# Design review: a minibinder against the toxin component of a Pseudomonas toxin-antitoxin system

Target sequence: MVNTTSKPRYDLRSMQRAAKEARGLTITPRARQDAENLGYDLPGIRSLVARLEPSDFDHVWILKDDRGRVKLDIEGKEIAMDVYSPWIEAPNGDRCRIYLKMKLTHNTFAITSIQSFHQKRK

Starting binder sequence: MSEELKKLVEAYKEGEQAVYDLAEEFAKEDPSLLEALYQEAYEVEAENGDASDEEEIMYLDIMAAYQFFKALIEQ

Co-folded model of the target and the binder:
């Protein structure tokens, strides 16, 4: 079933292309540690991003304040990330669905930024 | 936290372009500094066990600005 509540904010192919480049991927230390706990090294993370399909898209995540109100940047725009939740067989042997939250940070020189990379709860 | 990274955190309040403009200025003055500041931003966030989503996104954007200028220089 296509996600009928939202469409991705970022072009998946562009994020995949950026993530293949040595300087085209950033990841938080927390997401990096969570990925390593599943057995992914950096090349493994890049490979997982490269294998994502449109059907793996789950929803758009939007930054909100403590009261649940959308928190806009200085230009009045939403700060959004796309969540993908593929089923994977992790290098540590686990078969699980992951929560992969990422965005494209620059339109003209694209960098894929990963904020979350952890096992999704059932 | 170094004075350079503190300036980038303050610049983030003015928007992503302000971060890129300042990172470019640092890169022009001392290109070897870019990798050190990238590593510092990473380490500061790693030590912040209670970082909010907004703080994590800020550090991601700062690190992305450094990656961008490193890529340009390495061409």
């Amino acid at each position: 079933m296509v996600n009928t509540t939202s469409k991705p904010r970022y072009d998946l192919r562009s994020m995949q292309r950026a993530a293949k480049e040595a300087r085209g991927l950033t990841i938080t230390p927390r997401a990096r540690q969570d990925a390593e706990n599943l057995g992914y090294d950096l090349p493994g993370i890049r490979s997982l991003v490269a294998r994502l399909e449109p059907s793996d898209f789950d929803h758009v995540w939007i930054l909100k304040d403590d009261r649940g109100r959308v928190k806009l940047d200085i230009e009045g725009k939403e700060i959004a990330m796309d969540v993908y939740s593929p089923w994977i067989e992790a290098p540590n042997g686990d078969r699980c669905r992951i929560y992969l939250k990422m965005k494209l940070t620059h339109n003209t020189f694209a960098i894929t930024s990963i904020q979350s990379f952890h096992q999704k709860r059932k | 936290m170094s004075e350079e990274l503190k300036k980038l955190v303050e610049a983030y309040k003015e928007g992503e372009q302000a971060v890129y403009d300042l990172a470019e200025e640092f890169a022009k003055e001392d290109p070897s500094l870019l990798e050190a500041l990238y590593q510092e931003a990473y380490e500061v966030e790693a030590e912040n066990g209670d970082a909010s989503d907004e703080e994590e996104i800020m550090y991601l954007d700062i690190m992305a600005a450094y990656q961008f200028f490193k890529a340009l220089i390495e061409q």

In the starting design, the binder's helix 4 lay across the target's β-strands, with binder L60 resting against target T26 to T28 and S113 to Q115. Acidic binder residues formed salt bridges with target R23, R30, K71 and K103. On the flanks, the binder's helix 3 met target P29, and its helix 2 reached the target loop carrying H106.

All structures were computed, and every effect described is a prediction model's assessment of the interface, not a measurement. Each mutant was made from and compared with the current lead, the best design up to that point. Mutations always refer to the binder.

## Mutant 1

With E35→Q/E45→Y/E74→D, predicted binding was weaker than for the starting design. The neutral Q35 gave up a salt bridge from helix 3 to target R23, while the shorter D74 kept the one from helix 4. Y45, despite its size, lost the glutamate's contact with target T28 and P29. Either loss could have contributed.

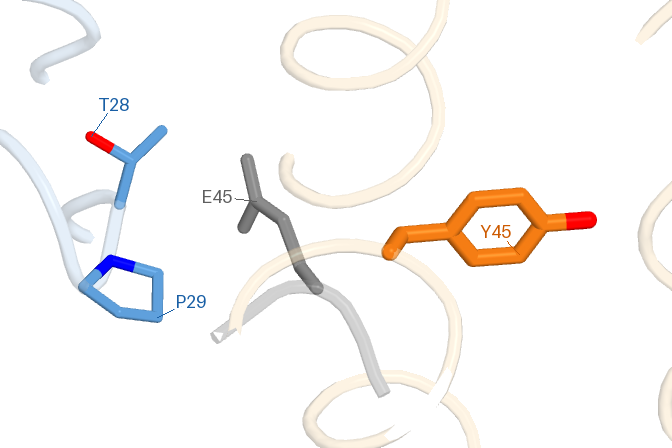
E45→Y beside target T28 and P29, with the old side chain in gray, the new one in orange and target residues in blue. In every panel, a dashed line is a polar contact in that particular model; the text goes by what most predictions agree on, which may be fewer bonds.

## Mutant 2

Y42→N/E74→S reduced predicted binding. On helix 3, N42 no longer lay against target P29 as the tyrosine had, and binder A46 lost that proline too. Near the end of helix 4, the short, neutral S74 could not keep the salt bridge to target R23. The costs of losing the ring and the charge could not be separated.

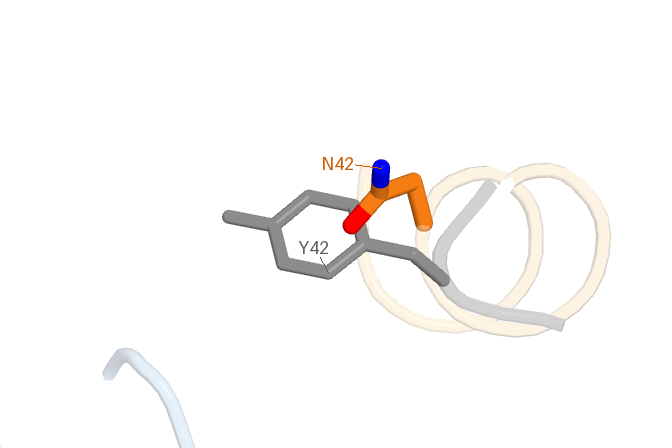
Y42→N, with the old binder overlaid on the new pose and no target residue near enough to draw.

## Mutant 3

E14→F/G15→V/A46→V made the design less likely to bind, by the model. F14 on helix 1 gained contact with target I74 and E75, while V15 in the following loop found no lasting partner. V46 and binder Y42 both lost target P29, and binder Y20 lost target H106. The new peripheral contact apparently did not make up for losses on both flanks.

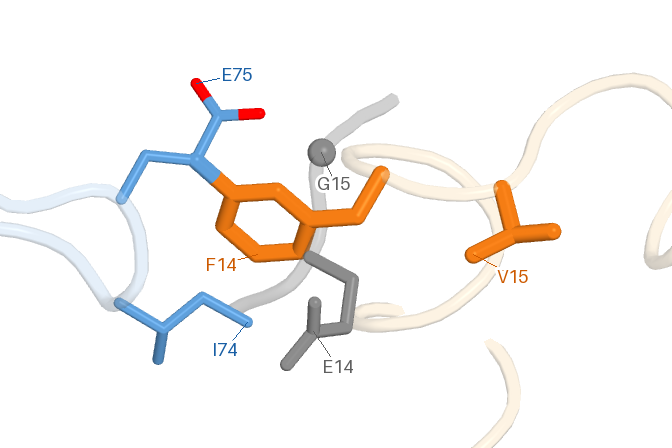
E14→F/G15→V near target I74 and E75, with the old binder overlaid on the new pose.

## Mutant 4

Predicted binding was far weaker with Q67→D/E74→L/Q75→H. The model could not place this binder reliably, so only the old contacts offered clues. Q67 had hydrogen-bonded to target R23 and the L25 backbone, E74 had paired with that same arginine, and Q75 had only grazed target F109. Aspartate lacks glutamine's reach and donor group, and leucine has no charge, so this polar cluster may have come apart.

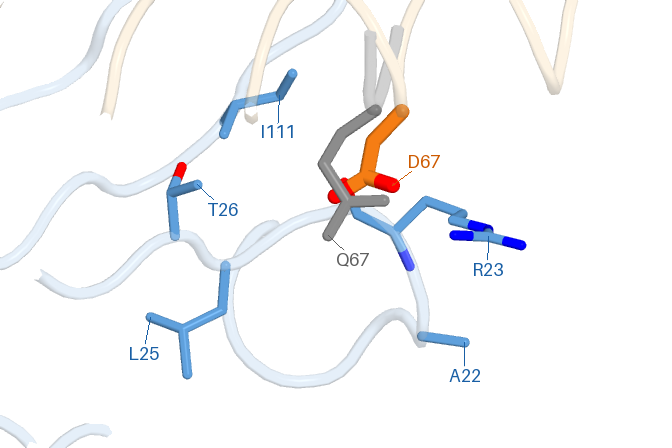
Q67→D, overlaid on the earlier design's pose, among target A22, R23, L25, T26 and I111.

## Mutant 5

Y20→F/E56→P sharply reduced predicted binding. F20 on helix 2 kept target H106 and added T105 and F109. P56, however, lost the salt bridge to target R30 and the hydrogen bond to target Q115, and binder D53 also lost its bond to that glutamine. Proline seemed the likelier cause, since it removed a charge and may have distorted the start of helix 4.

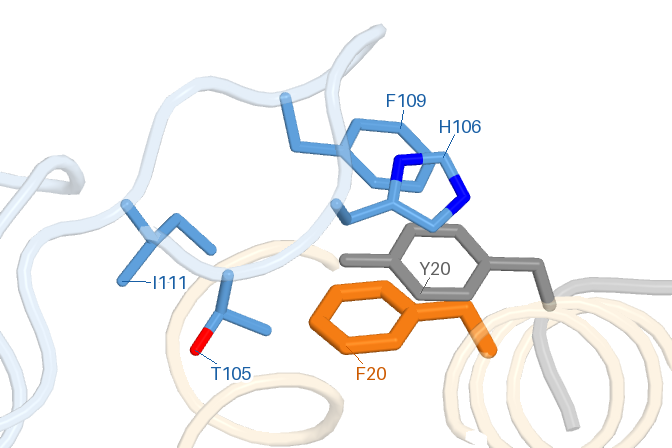
Y20→F with target T105, H106, F109 and I111.

## Mutant 6

The single mutation Y38→E gave weaker predicted binding. Neither side chain at this helix 3 position made steady contact with the target, so direct contacts did not explain the result. Elsewhere, binder Y42 and A46 lost target P29, and binder Y20 lost target H106. The tyrosine may have helped hold the binder's helices in position.

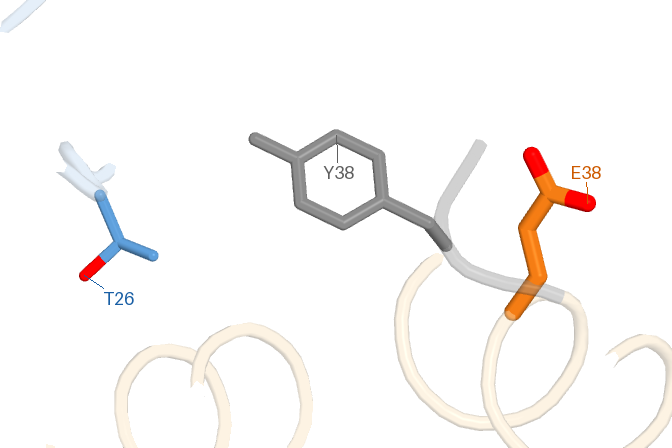
Y38→E, shown with target T26.

## Mutant 7

By the model, Y42→V/D53→H/Q67→E was far less likely to bind. No dependable arrangement of the complex emerged. The mutations removed the ring against target P29, the aspartate that touched target W61 and hydrogen-bonded to Q115, and the amide bonded to the target L25 backbone. Glutamate matches glutamine in length but cannot ordinarily donate a hydrogen bond, which was one plausible cost among several.

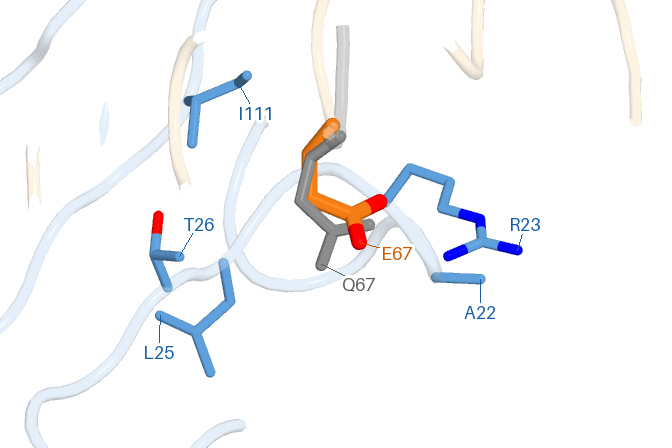
Q67→E, overlaid on the earlier design's pose, near target A22, R23, L25, T26 and I111.

## Mutant 8

L60→F/K70→R left predicted binding much weaker, and the binder's position became uncertain. L60 had sat at the center of the site, between target T26 to T28 and S113 to Q115, where a rigid ring may not have fitted. K70 had placed a positive charge next to target R23, and arginine would have preserved that repulsion.

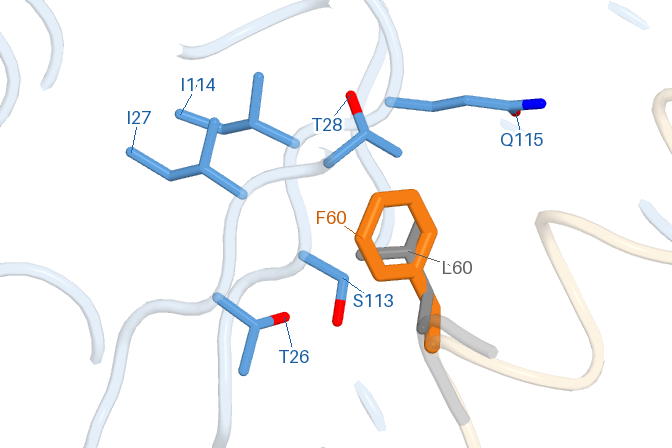
L60→F amid target T26, I27, T28, S113, I114 and Q115.

## Mutant 9

E45→S improved predicted binding, and this mutant replaced the starting design as the current lead. Serine kept contact with target P29 but no longer touched T28. No gained contact explained the improvement; a small, neutral side chain may simply have cost less to hold against this uncharged patch. Binder Q67 lost its hydrogen bond to target R23, suggesting that this bond was dispensable.

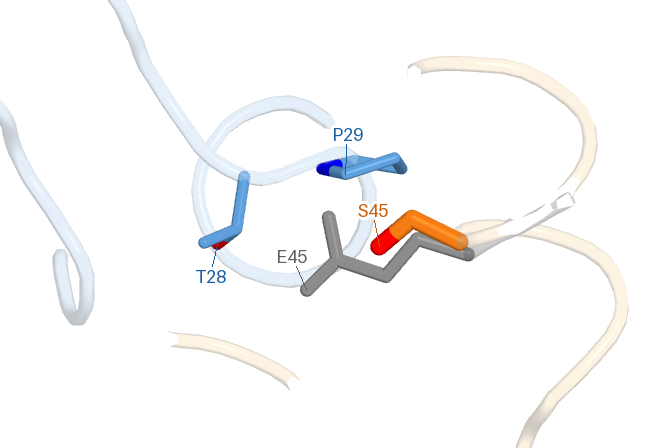
E45→S next to target T28 and P29.

## Mutant 10

Adding Y42→F/M63→R/A64→V to the S45 lead weakened predicted binding. F42 stayed against target P29. On helix 4, R63 met target T26 and hydrogen-bonded to the I27 backbone, while V64 added target T26 to the alanine's partners, T105 and I111. However, binder L60 lost target Q115, and binder Q67 lost target R23. The larger side chains may have kept the helix from seating as before.

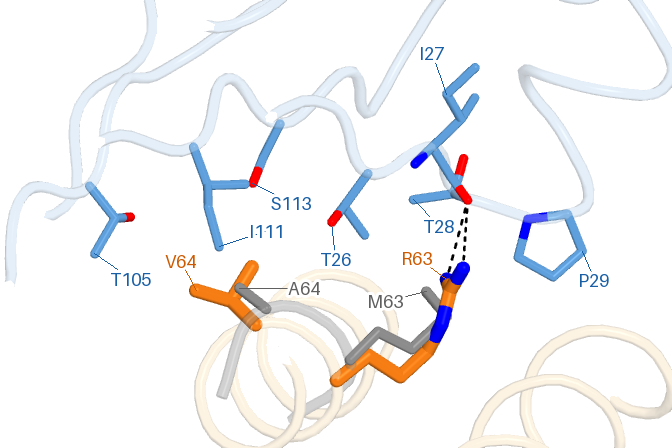
M63→R/A64→V facing target T26 to P29, T105, I111 and S113.

## Mutant 11

On its own, A64→T reduced predicted binding. The threonine hydrogen-bonded to target T26 and S113 and kept I111, but lost the alanine's contact with target T105. Binder Q67 again came away from target R23. Together with the valine in mutant 10, this suggested that position 64 sat too close to the target's strands for a β-branched side chain, even one making new hydrogen bonds.

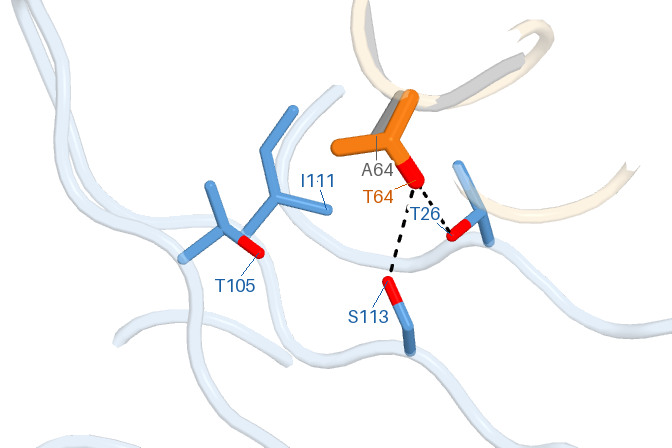
A64→T surrounded by target T26, T105, I111 and S113.

## Mutant 12

Predicted binding was stronger with Y20→F/Y42→F, and both mutations joined S45 in the current lead. F20 added target T105 to its contact with H106, and F42 remained against target P29. Binder E16 gained contacts with target T105 and H106, including a backbone hydrogen bond, while binder F68 and A71 lost target F109.

Removing the hydroxyls may have made the rings easier to bury, though neither mutation was tested alone. The result also pointed to their companion mutations as the likelier problems in mutants 5 and 10.

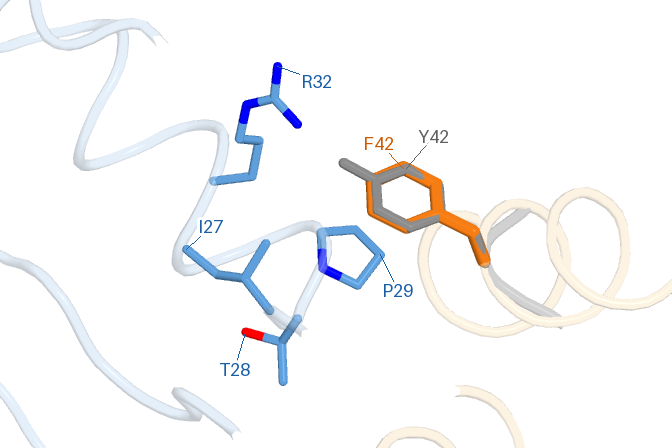
Y42→F alongside target I27, T28, P29 and R32.

## Mutant 13

E56→K/L60→M greatly reduced predicted binding. Reversing the charge at position 56 removed the salt bridge to target R30, and both this residue and binder D53 lost their hydrogen bonds to target Q115. M60 traded target T26, I27 and I114 for M81 and K103. The same polar losses had accompanied proline in mutant 5, casting suspicion on the missing glutamate.

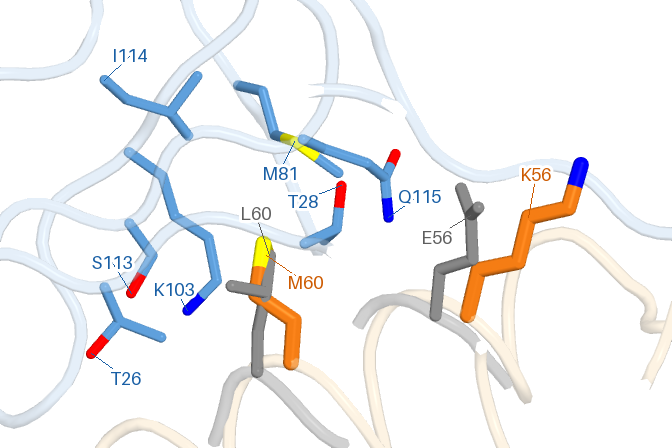
E56→K/L60→M with target T26, T28, M81, K103 and S113 to Q115.

## Mutant 14

E16→V/S52→T/K70→M was more likely to bind, by the model, and all three mutations were carried into the current lead. V16 on helix 2 still touched target H106 but gave up the backbone hydrogen bond and target T105. Loop position 52 remained off the interface.

M70 lay against target R23 without lysine's like charge, and nearby binder Q67 gained hydrogen bonds to target T26 and the L25 backbone. Relief of repulsion was a plausible explanation, but no mutant isolated it.

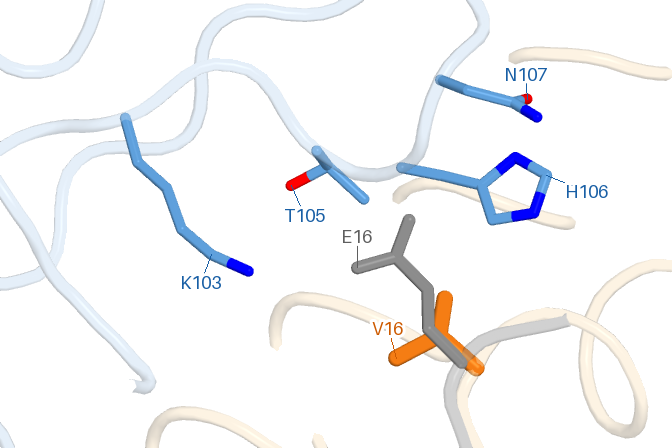
E16→V near target K103, T105, H106 and N107.

## Mutant 15

With F42→Y/L60→M/D61→E, predicted binding was essentially unchanged, and the current lead was retained. Y42 kept target P29, and M60 again shifted its contacts toward target M81 and K103. E61 preserved the salt bridge to target K103 but not the hydrogen bond to T105. Methionine thus seemed tolerable at position 60, at least in this combination, further implicating E56→K in mutant 13.

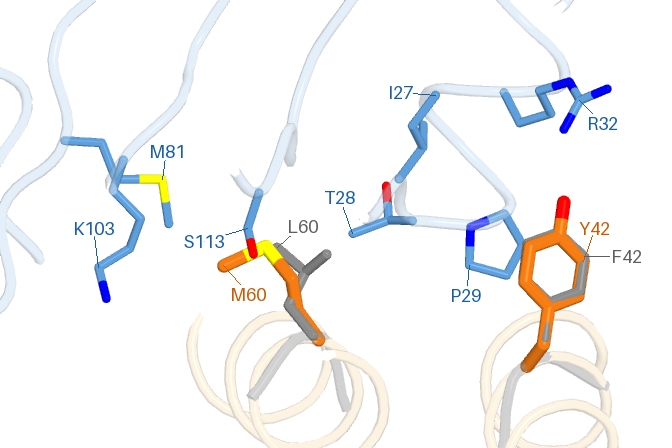
F42→Y/L60→M with target I27 to P29, R32, M81, K103 and S113.

## Mutant 16

L60→T/D61→L/M63→T made predicted binding far weaker, and the model found no convincing placement for the binder. Short, polar threonines replaced the central leucine and the methionine that had rested on target T26. Leucine at position 61 could reproduce neither the salt bridge to target K103 nor the hydrogen bond to T105. The middle of helix 4 probably lost its hydrophobic fit and charge pairing together.

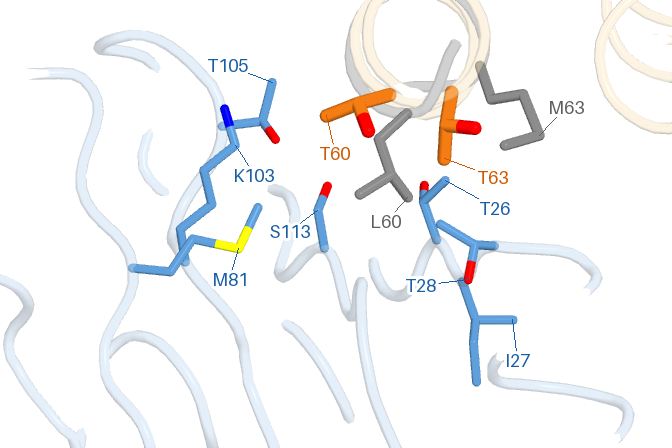
L60→T/M63→T, overlaid on the earlier design's pose, with target T26 to T28, M81, K103, T105 and S113.

## Mutant 17

Q67→N left predicted binding about the same and was not adopted. The shorter amide kept the contact with target R23 and the hydrogen bond to T26, though it no longer bonded to the target L25 backbone. Set beside the acidic replacements in mutants 4 and 7, this hinted that a neutral amide mattered more than length, although those mutants carried other changes.

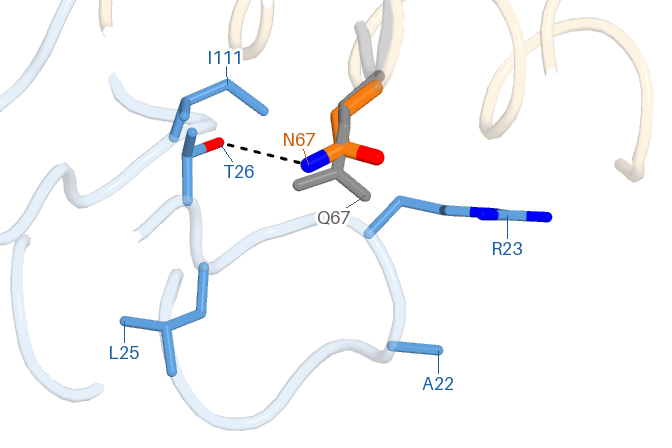
Q67→N among target A22, R23, L25, T26 and I111.

## Mutant 18

F69→Y made no appreciable difference to predicted binding, so the current lead stood. Although on helix 4, neither ring engaged the target consistently, which probably left the added hydroxyl little to affect. Binder Q67 lost its hydrogen bond to target T26 at no evident cost.

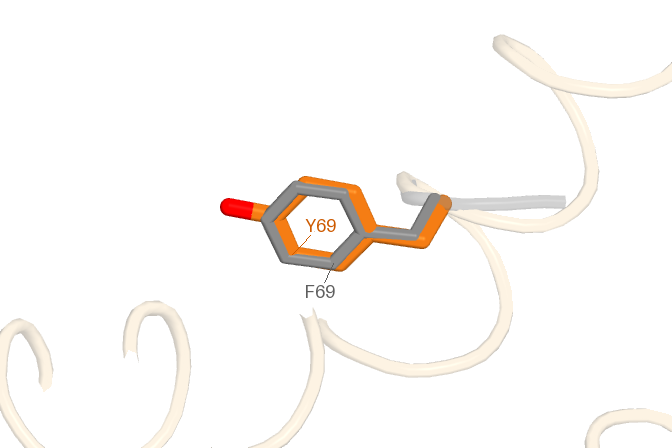
F69→Y, with no target residue close enough to be shown.

## Mutant 19

A64→T/F68→K was much less likely to bind, by the model. T64 again hydrogen-bonded to target T26 and S113. F68 had covered target T108, A110 and I111, whereas the lysine only brushed that region. Binder V16 and Q17 also lost interactions with target H106, and binder E35 lost its salt bridge to target R23. The drop exceeded that for A64→T alone on an earlier lead, suggesting an added cost from exchanging the ring for a charge.

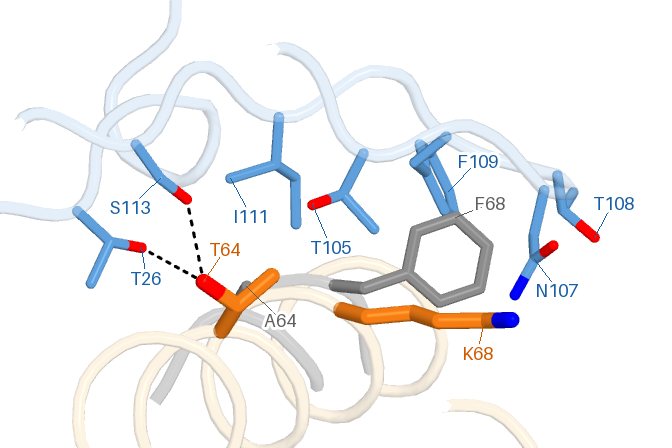
A64→T/F68→K opposite target T26, T105, N107 to F109, I111 and S113.

## The final design

The best design overall was mutant 14, carrying E16→V/Y20→F/Y42→F/E45→S/S52→T/K70→M. Its predicted binding was far stronger than that of the starting design, and its interface was modelled with confidence.

Final binder sequence: MSEELKKLVEAYKEGVQAVFDLAEEFAKEDPSLLEALYQEAFEVSAENGDATDEEEIMYLDIMAAYQFFMALIEQ

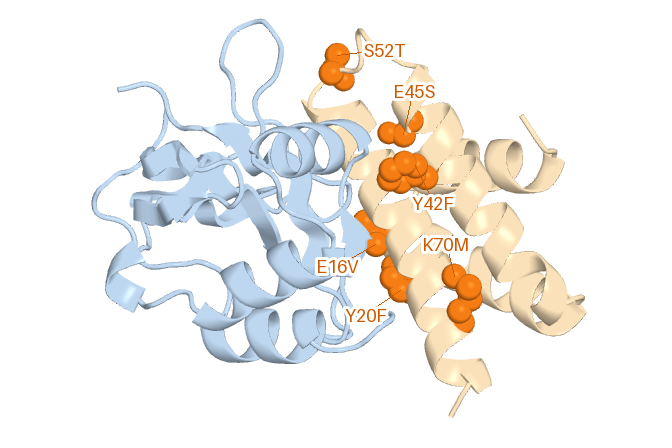
The whole final complex, with the target in pale blue, the binder in pale orange and side chains that differ from the start as orange spheres.

## What this target wants from a binder

The predictions favored a helix laid across the target's strands, with a nonpolar center. On the binder, that meant leucine or possibly methionine at position 60, a small alanine at 64, and phenylalanine at 68 against target A110 and I111. Acidic residues around this center matched the target's positive charges: binder E56 with target R30, D61 with target K103, E54 with target K71, and E35 and E74 with target R23. Beside that last arginine, the favored designs had a neutral amide at position 67 and an uncharged methionine at 70.

On the flanks, the predictions favored aromatic rings at binder positions 20 and 42, against target H106 and P29 respectively, and a small serine at 45.

They disfavored β-branching at binder position 64 and glutamate in place of Y38, even though that tyrosine made no steady target contact. On the less direct evidence of combined mutations, they also argued against proline or lysine at 56, phenylalanine or threonine at 60, an acid at 67 and lysine at 68. New contacts alone were a poor guide, since several mutants gained them while predicted binding weakened.